The target is a nuclear transport factor 2 family protein from Actinomycetota.

Target sequence: MTEEHPNAALVRRLFAAFGRDPKVIAAALSRDVVWRVPGNTAMSGEYRGPLDVVAFLRRTGTETEGTYRSSLHTVLADDDWAVAIYRAMGTRNGIDLDVDQALVMRISDGRITEVTAVPLDSSFDAFWA

Starting minibinder sequence: MSLIEELIRVFRSFAERAPRKDLERFLRVVEAYIEQAEAAGDDEEDLERLRALIEAIRRRARR

Here is the predicted structure of the unmutated complex.
Amino acid sequence: MTEEHPNAALVRRLFAAFGRDPKVIAAALSRDVVWRVPGNTAMSGEYRGPLDVVAFLRRTGTETEGTYRSSLHTVLADDDWAVAIYRAMGTRNGIDLDVDQALVMRISDGRITEVTAVPLDSSFDAFWA
Amino acid sequence: MSLIEELIRVFRSFAERAPRKDLERFLRVVEAYIEQAEAAGDDEEDLERLRALIEAIRRRARR
Repeated sequence: MTEEHPNAALVRRLFAAFGRDPKVIAAALSRDVVWRVPGNTAMSGEYRGPLDVVAFLRRTGTETEGTYRSSLHTVLADDDWAVAIYRAMGTRNGIDLDVDQALVMRISDGRITEVTAVPLDSSFDAFWA
Repeated sequence: MSLIEELIRVFRSFAERAPRKDLERFLRVVEAYIEQAEAAGDDEEDLERLRALIEAIRRRARR
């Protein structure tokens, strides 16, 4: 049996906690975490610190009336980095999303210090407008 | 080691470890990440090294 890198397991726990357990989310993040969302949408910008990130993630749930889901395709990680590639689905204001997205993450001492959101489809902007 | 050299090493390693079904998705992630870095004004020489990495991985995947 091949054991998964601890940082890949961390990222899987993070994804399992979305929409369910904000304490698990906050515990995965460093105090100085920065989560960057590109573009010029209502959700775009920088979220600094675990509380702002948790609030941002909660907002993805409330803005989609609880329909937002992230389903992992794969997680790649080493001691310092991780990439999660996932399917994002949801409905907002009558618009459906079903696209691939990614998070590119820096990790230090078992906590995520930086997240760059990487949309892979232009419908991201229309959905979160 | 500079950030770009670290990223090249990591992305190369991840490309080798990505499940075959997800390799093309991973390459799209690297491309999109480079585009964001380019827009932020990162060093063009560094970005060219990342683009060369993508091309090398794509050539291997086509075989």

All structures and binding effects here are predictions from modelled interfaces, not measurements.

## Step 1: position 36

Changing the binder's glutamine 36 to methionine leaves predicted binding about the same. Gln36, on the second helix, rests against the target's Pro38 and hydrogen-bonds to the backbone of Ala117. Methionine keeps the proline contact but lacks the amide for that bond, which therefore appears dispensable. The starting design remains the running best.

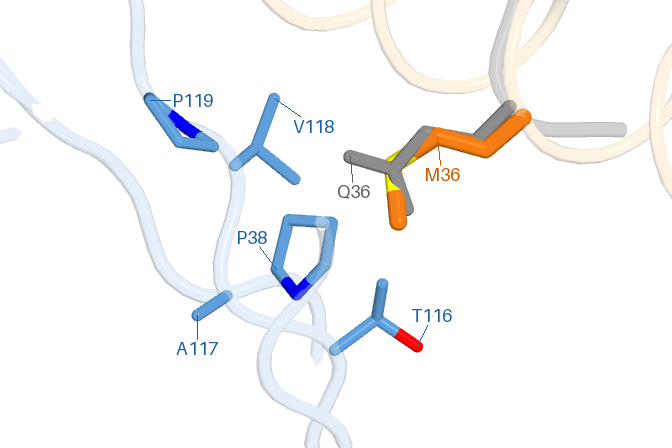
Glutamine 36 to methionine, with the old side chain gray, the new one orange and target residues, including Pro38 and Ala117, blue. In every panel, a dashed line is a polar contact in that particular model; the text goes by what most predictions agree on, which may be fewer bonds.

## Step 2: positions 25 and 26

Substituting arginine 25 to histidine and phenylalanine 26 to isoleucine, both on the second helix, ranks far worse. Arg25 lies along the target's His73 and Ile85 and forms a salt bridge with Asp100. The shorter histidine trades that bridge for a hydrogen bond to Thr74. Phe26 covers the target's hydrophobic Leu76, Val83 and Ile85, whereas isoleucine reaches only Leu76. Either loss could matter, and the pair is discarded.

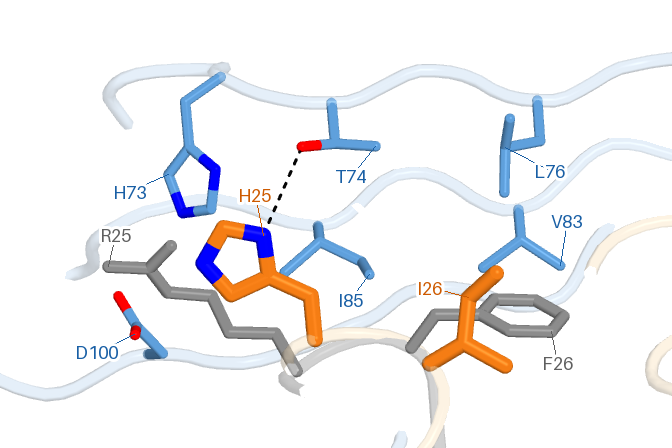
Arginine 25 to histidine and phenylalanine 26 to isoleucine, with the target's His73, Thr74, Leu76, Val83, Ile85 and Asp100.

## Step 3: position 25

With arginine 25 to lysine alone, predicted binding is weaker. Lysine preserves the salt bridge to the target's Asp100 and the contact with Ile85, but loses His73. Positive charge is apparently not enough: arginine's flat guanidinium group may cover surface that a slender lysine cannot. Arg25 stays.

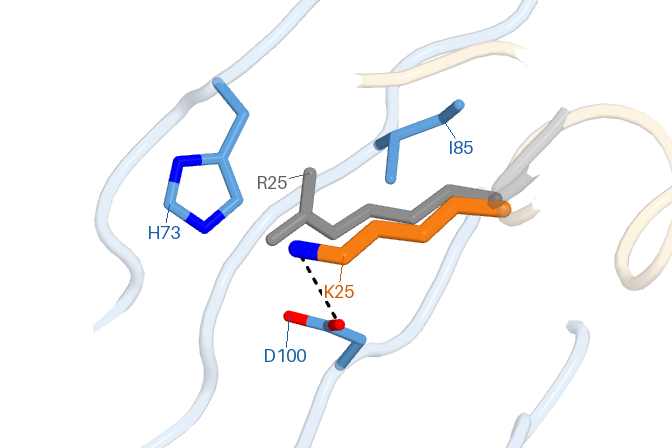
Arginine 25 to lysine, near the target's His73, Ile85 and Asp100.

## Step 4: positions 25 and 32

The combination of arginine 25 to tryptophan and alanine 32 to glycine is predicted to be very damaging. Tryptophan touches the target's His73, Ile85 and Asp100, with no salt bridge. Farther along the helix, Ala32 grazes the target's Val118, Pro119 and Leu120, while glycine only brushes Pro119. Glycine also tends to destabilize helices. This step cannot separate the two effects, and the running best is unchanged.

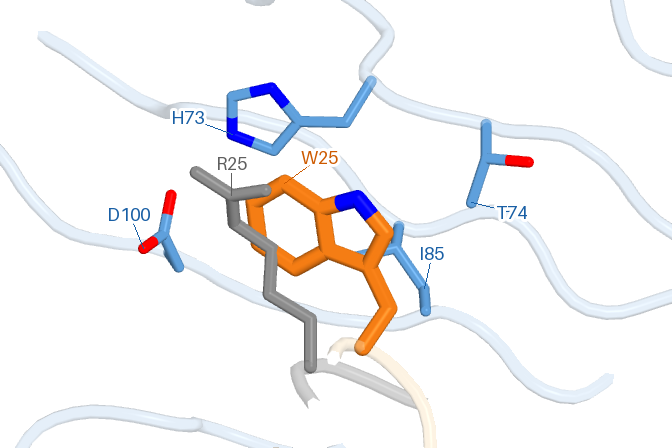
Arginine 25 to tryptophan, with the target's His73, Thr74, Ile85 and Asp100.

## Step 5: position 29

Valine 29 to isoleucine is inferior by the score. Both side chains nestle against the target's Ile85, Ala102 and Leu120, so the added carbon finds no new partner. Meanwhile, the binder's Phe26 loses touch with Ile85. The site may already be full, with extra bulk displacing nearby residues. Valine is retained.

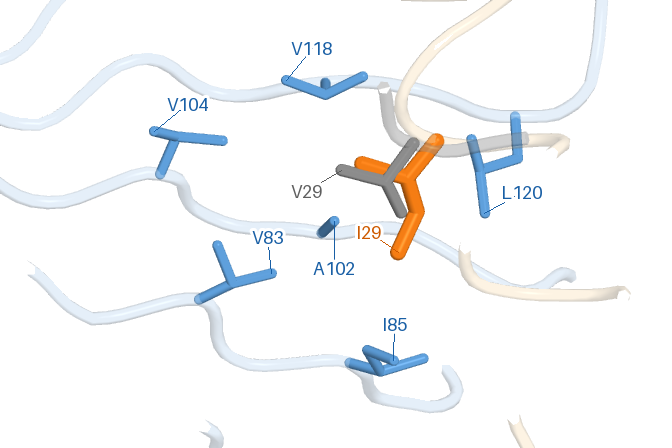
Valine 29 to isoleucine, among target residues including Ile85, Ala102 and Leu120.

## Step 6: position 33

Tyrosine 33 to threonine is predicted to be tolerated, with essentially no change in rank. The tyrosine reaches from the second helix to the target's Val104 and Thr116, while the small threonine makes no lasting contact. The ring seems to contribute little, a reminder that a visible contact need not be an important one. With no gain, Tyr33 stays.

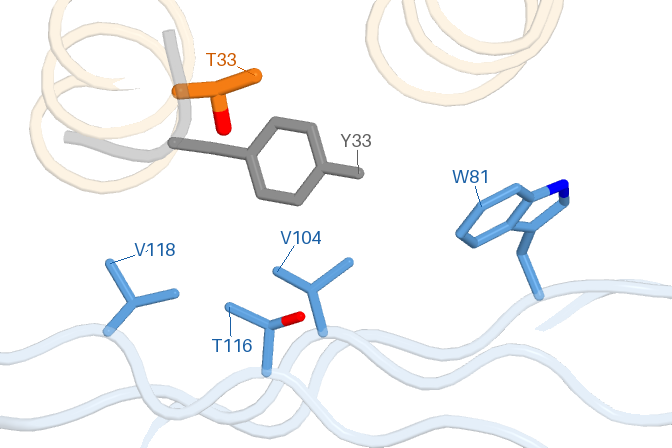
Tyrosine 33 to threonine, beside the target's Trp81, Val104, Thr116 and Val118.

## Step 7: positions 17 and 26

For arginine 17 to histidine together with phenylalanine 26 to valine, the predicted effect is negative. Arg17, in the loop after the first helix, donates a hydrogen bond to the backbone of the target's Ala77, and histidine loses it. Valine only skims the target's Leu76 and Ile85 and misses Val83. The binder's Arg25 also loses its salt bridge. Shorter reach at either substituted position could explain the decline, and neither substitution is kept.

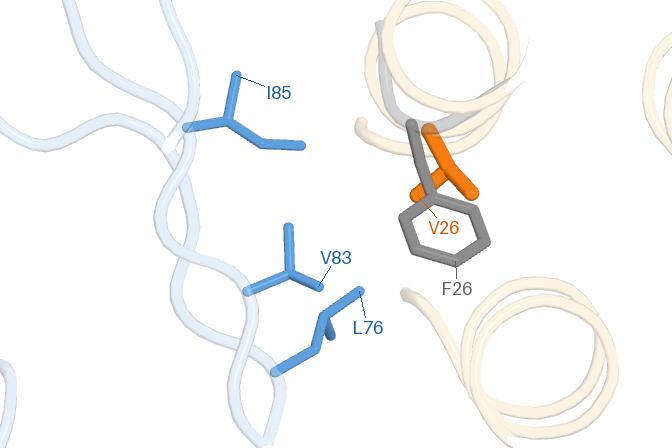
Phenylalanine 26 to valine, facing the target's Leu76, Val83 and Ile85.

## Step 8: position 14

Phenylalanine 14 to tyrosine ranks much worse. Phe14 extends from the first helix into a site formed by the target's Leu76, Ala77, Asp78, Trp81, Ala82 and Val83. The tyrosine variant cannot be placed reliably on the target, so its contacts are unknown. Plausibly, the added hydroxyl finds neither room nor a hydrogen-bond partner in this snug site. Phenylalanine remains.

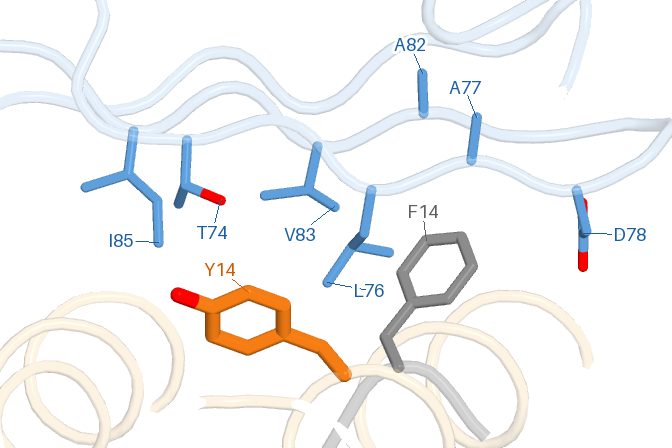
Phenylalanine 14 to tyrosine, with target residues including Leu76, Ala77, Asp78 and Val83.

## Step 9: positions 25 and 33

Predicted binding is much weaker with arginine 25 to histidine plus tyrosine 33 to isoleucine. Histidine still meets the target's His73 and Ile85 but forfeits the Asp100 salt bridge, and isoleucine gives up Val104 and Thr116. Because losing the tyrosine was tolerated in step 6, and His25 also featured in step 2, histidine is the likelier cause, though it has not been tested alone. The starting design is still the running best.

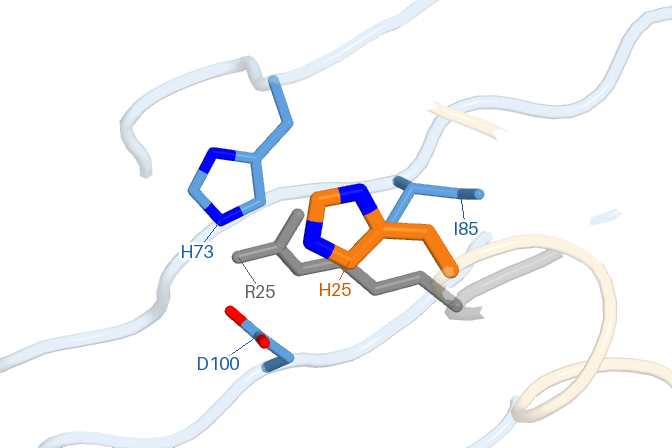
Arginine 25 to histidine, near the target's His73, Ile85 and Asp100.

## Step 10: positions 26 and 36

Phenylalanine 26 to tryptophan with glutamine 36 to tyrosine ranks about level with the running best. Tryptophan covers the same target residues as phenylalanine: Leu76, Val83 and Ile85. Tyr36 keeps the target's Pro38 and exchanges the Ala117 hydrogen bond for contact with Thr116. Both positions seem to have room for larger aromatics, but the pair brings no net benefit and is dropped.

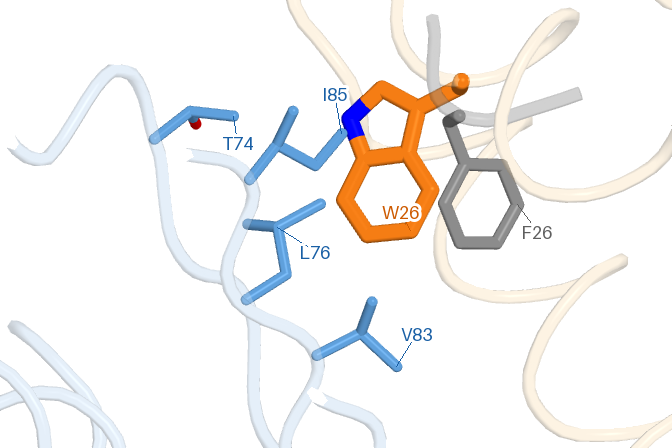
Phenylalanine 26 to tryptophan, over the target's Leu76, Val83 and Ile85.

## Step 11: position 14

Phenylalanine 14 to leucine is far inferior by the score. Leucine still touches the target's Leu76, Ala77 and Val83 but no longer reaches Asp78, Trp81 or Ala82. Hydrophobicity alone therefore seems insufficient. Taken with step 8, this suggests a site closely matched to the size and flat shape of a plain phenyl ring, and Phe14 is kept.

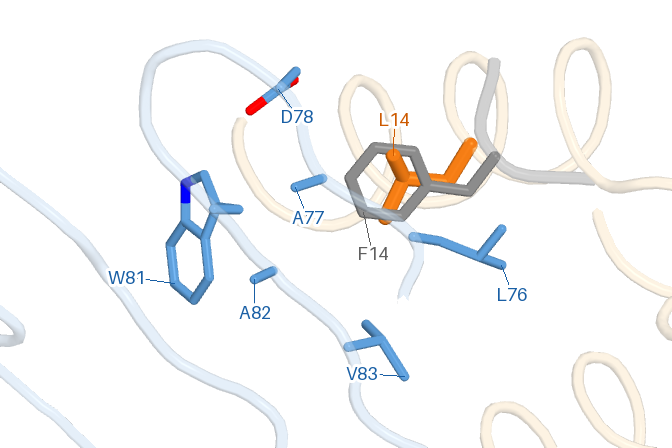
Phenylalanine 14 to leucine, with the target's Leu76, Ala77, Asp78, Trp81, Ala82 and Val83.

## Step 12: position 25

On its own, arginine 25 to tryptophan is predicted to be advantageous, and this design becomes the running best. The indole lies across the target's His73, Ile85 and Asp100, and its broad face apparently more than repays the lost salt bridge. The first helix's contacts shift too: the binder's Leu3 moves from the target's Trp81 to Arg36, and its Glu6 pairs with the target's Arg106.

This design differs from that of step 4 only at position 32, so the glycine accounts for the large drop there, perhaps by loosening the helix or removing alanine's light contacts.

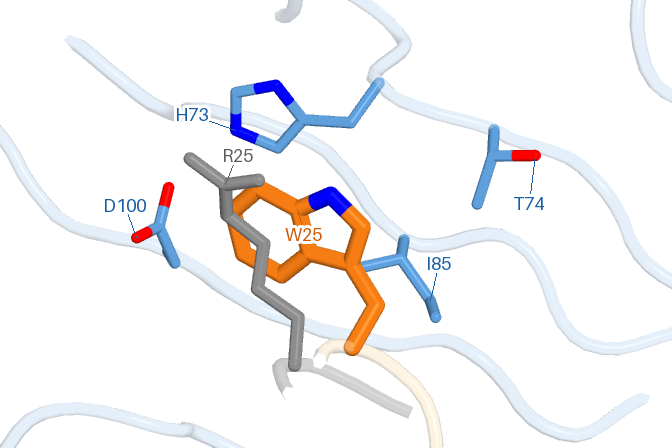
Arginine 25 to tryptophan, against the target's His73, Ile85 and Asp100.

## Step 13: positions 25 and 33

Tryptophan 25 to leucine with tyrosine 33 to leucine has a strongly negative predicted effect. Leu25 retains the target's His73 and Ile85 but falls short of Asp100. Tyr33 touches the target's Val118 in the running best, and leucine does likewise. The smaller footprint at position 25 is the more likely explanation, although the substitutions are not separated. Trp25 and Tyr33 carry forward.

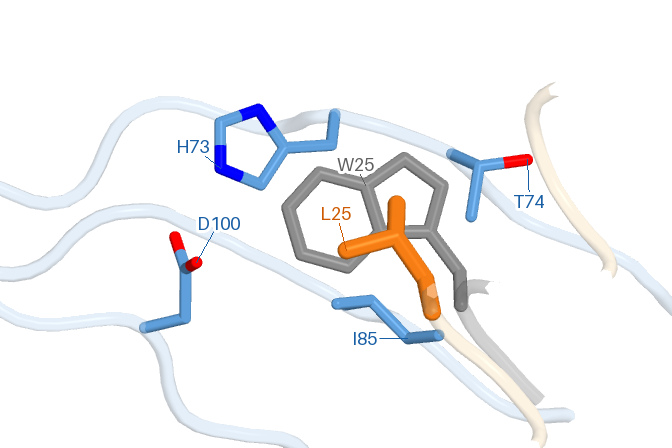
Tryptophan 25 to leucine, with the target's His73, Thr74, Ile85 and Asp100.

## Step 14: positions 7 and 12

Leucine 7 to histidine and arginine 12 to alanine, both on the first helix, are together superior by the score. Leu7 touches only the target's Trp81, whereas histidine also reaches Val104 and Thr116. A flat, partly polar ring may suit this mixture of aromatic, aliphatic and hydroxyl-bearing neighbors. Position 12 has no persistent target contact before or after, though alanine could help through the helix or the overall charge. The contacts point toward His7 without proving its role, and both substitutions join the running best.

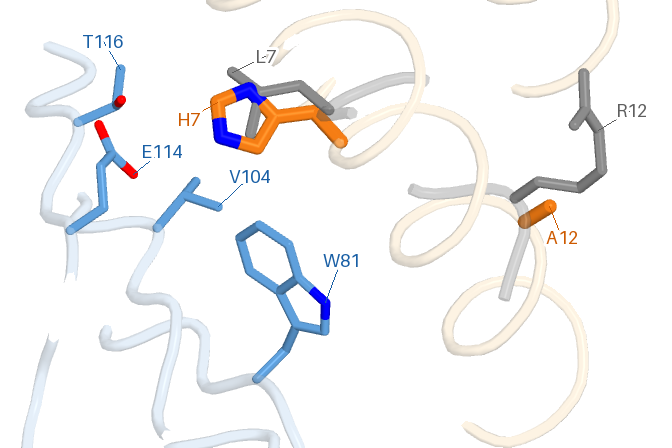
Leucine 7 to histidine and arginine 12 to alanine, with the target's Trp81, Val104, Glu114 and Thr116.

## Step 15: positions 42 and 63

Aspartate 42 to serine with arginine 63 to glutamine is predicted to be neutral. One lies in a binder loop and the other at the chain's end, and neither engages the target in its old or new form. Removing these outlying, opposite charges has little apparent consequence, and the running best stands.

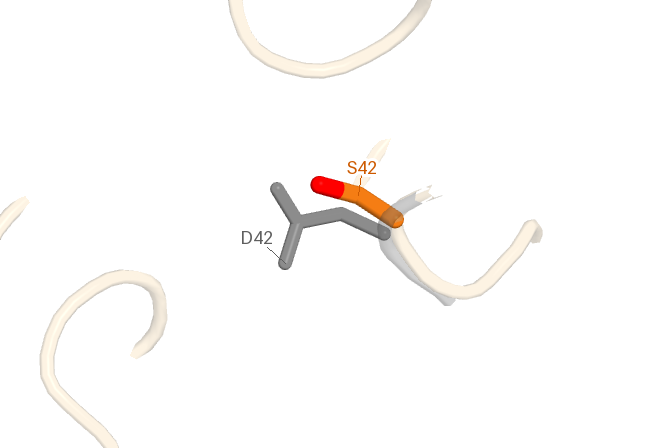
Aspartate 42 to serine, with no target residue close enough to be drawn.

## Step 16: positions 6 and 26

The rank hardly moves with glutamate 6 to lysine and phenylalanine 26 to leucine. Glu6 rests on the target's Trp81 and forms a salt bridge with Arg106. Lysine keeps Trp81 and pairs with the target's Glu114 instead, while sitting near the like-charged Arg106. With both signs on offer, either charge can find a partner. Phe26 by now touches only the target's Leu76, a contact leucine can also supply. Neither substitution is adopted.

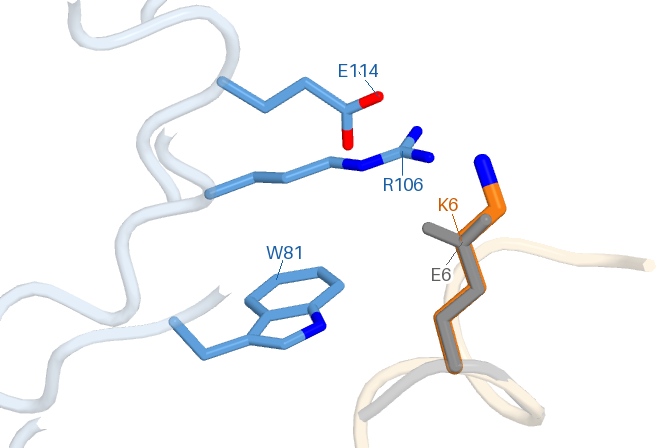
Glutamate 6 to lysine, near the target's Trp81, Arg106 and Glu114.

## Step 17: position 36

Glutamine 36 to methionine, now made in the running best from step 14, is predicted to make no appreciable difference. Methionine keeps the target's Pro38, loses the Ala117 backbone hydrogen bond and adds contact with Val118. As in step 1, a polar and a nonpolar side chain seem to serve equally well. Glutamine stays.

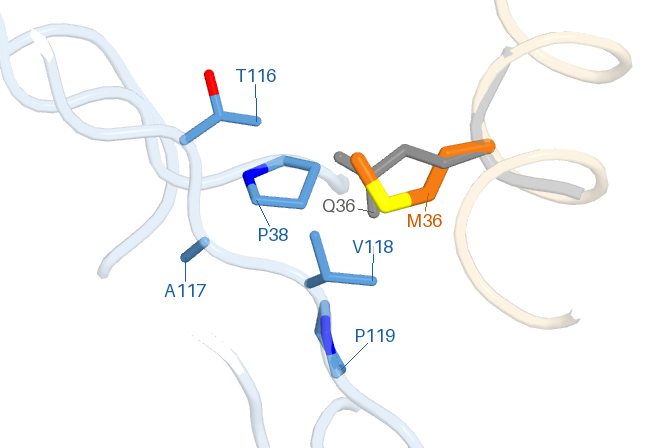
Glutamine 36 to methionine, beside the target's Pro38, Ala117 and Val118.

## What the predictions favor

The best design overall is that of step 14, carrying leucine 7 to histidine, arginine 12 to alanine and arginine 25 to tryptophan. It ranks far better than the start, and its interface is modelled with confidence.

Final sequence: MSLIEEHIRVFASFAERAPRKDLEWFLRVVEAYIEQAEAAGDDEEDLERLRALIEAIRRRARR

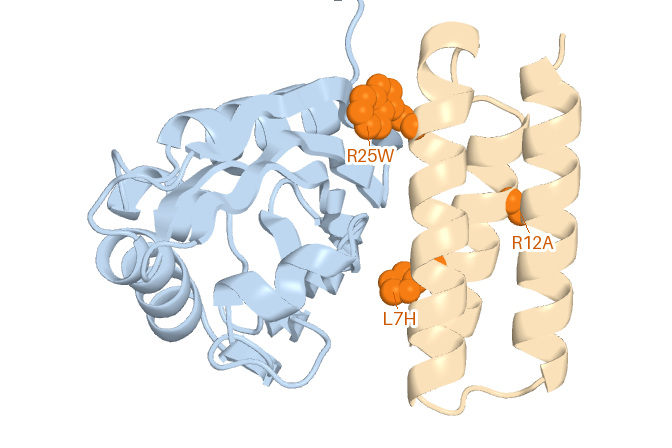
The final complex, with the target pale blue, the binder pale orange and the side chains that differ from the start as orange spheres.

The predictions favor two helices whose side chains closely fit the target's strands. Binder position 14 wants phenylalanine against the target's Leu76, Ala77, Asp78 and Val83. Position 25 does best with a broad tryptophan spanning the target's His73, Ile85 and Asp100. Position 29 prefers valine to isoleucine beside the target's Ile85, Ala102 and Leu120. Histidine at position 7, over the target's Trp81, Val104 and Thr116, is favored in combination with Ala12.

Binder position 26 appears to accept phenylalanine, tryptophan or leucine against the target's Leu76, while positions 6, 33 and 36 and the outlying 42 and 63 allow some variation. The substitutions to avoid are tyrosine or leucine at 14, lysine at 25, isoleucine at 29 and glycine at 32. Histidine or leucine at 25 and isoleucine or valine at 26 are also suspect, though they were seen only alongside other substitutions. At the most sensitive positions, the predictions favor matching the target's shape over simply supplying charge or hydrophobic bulk.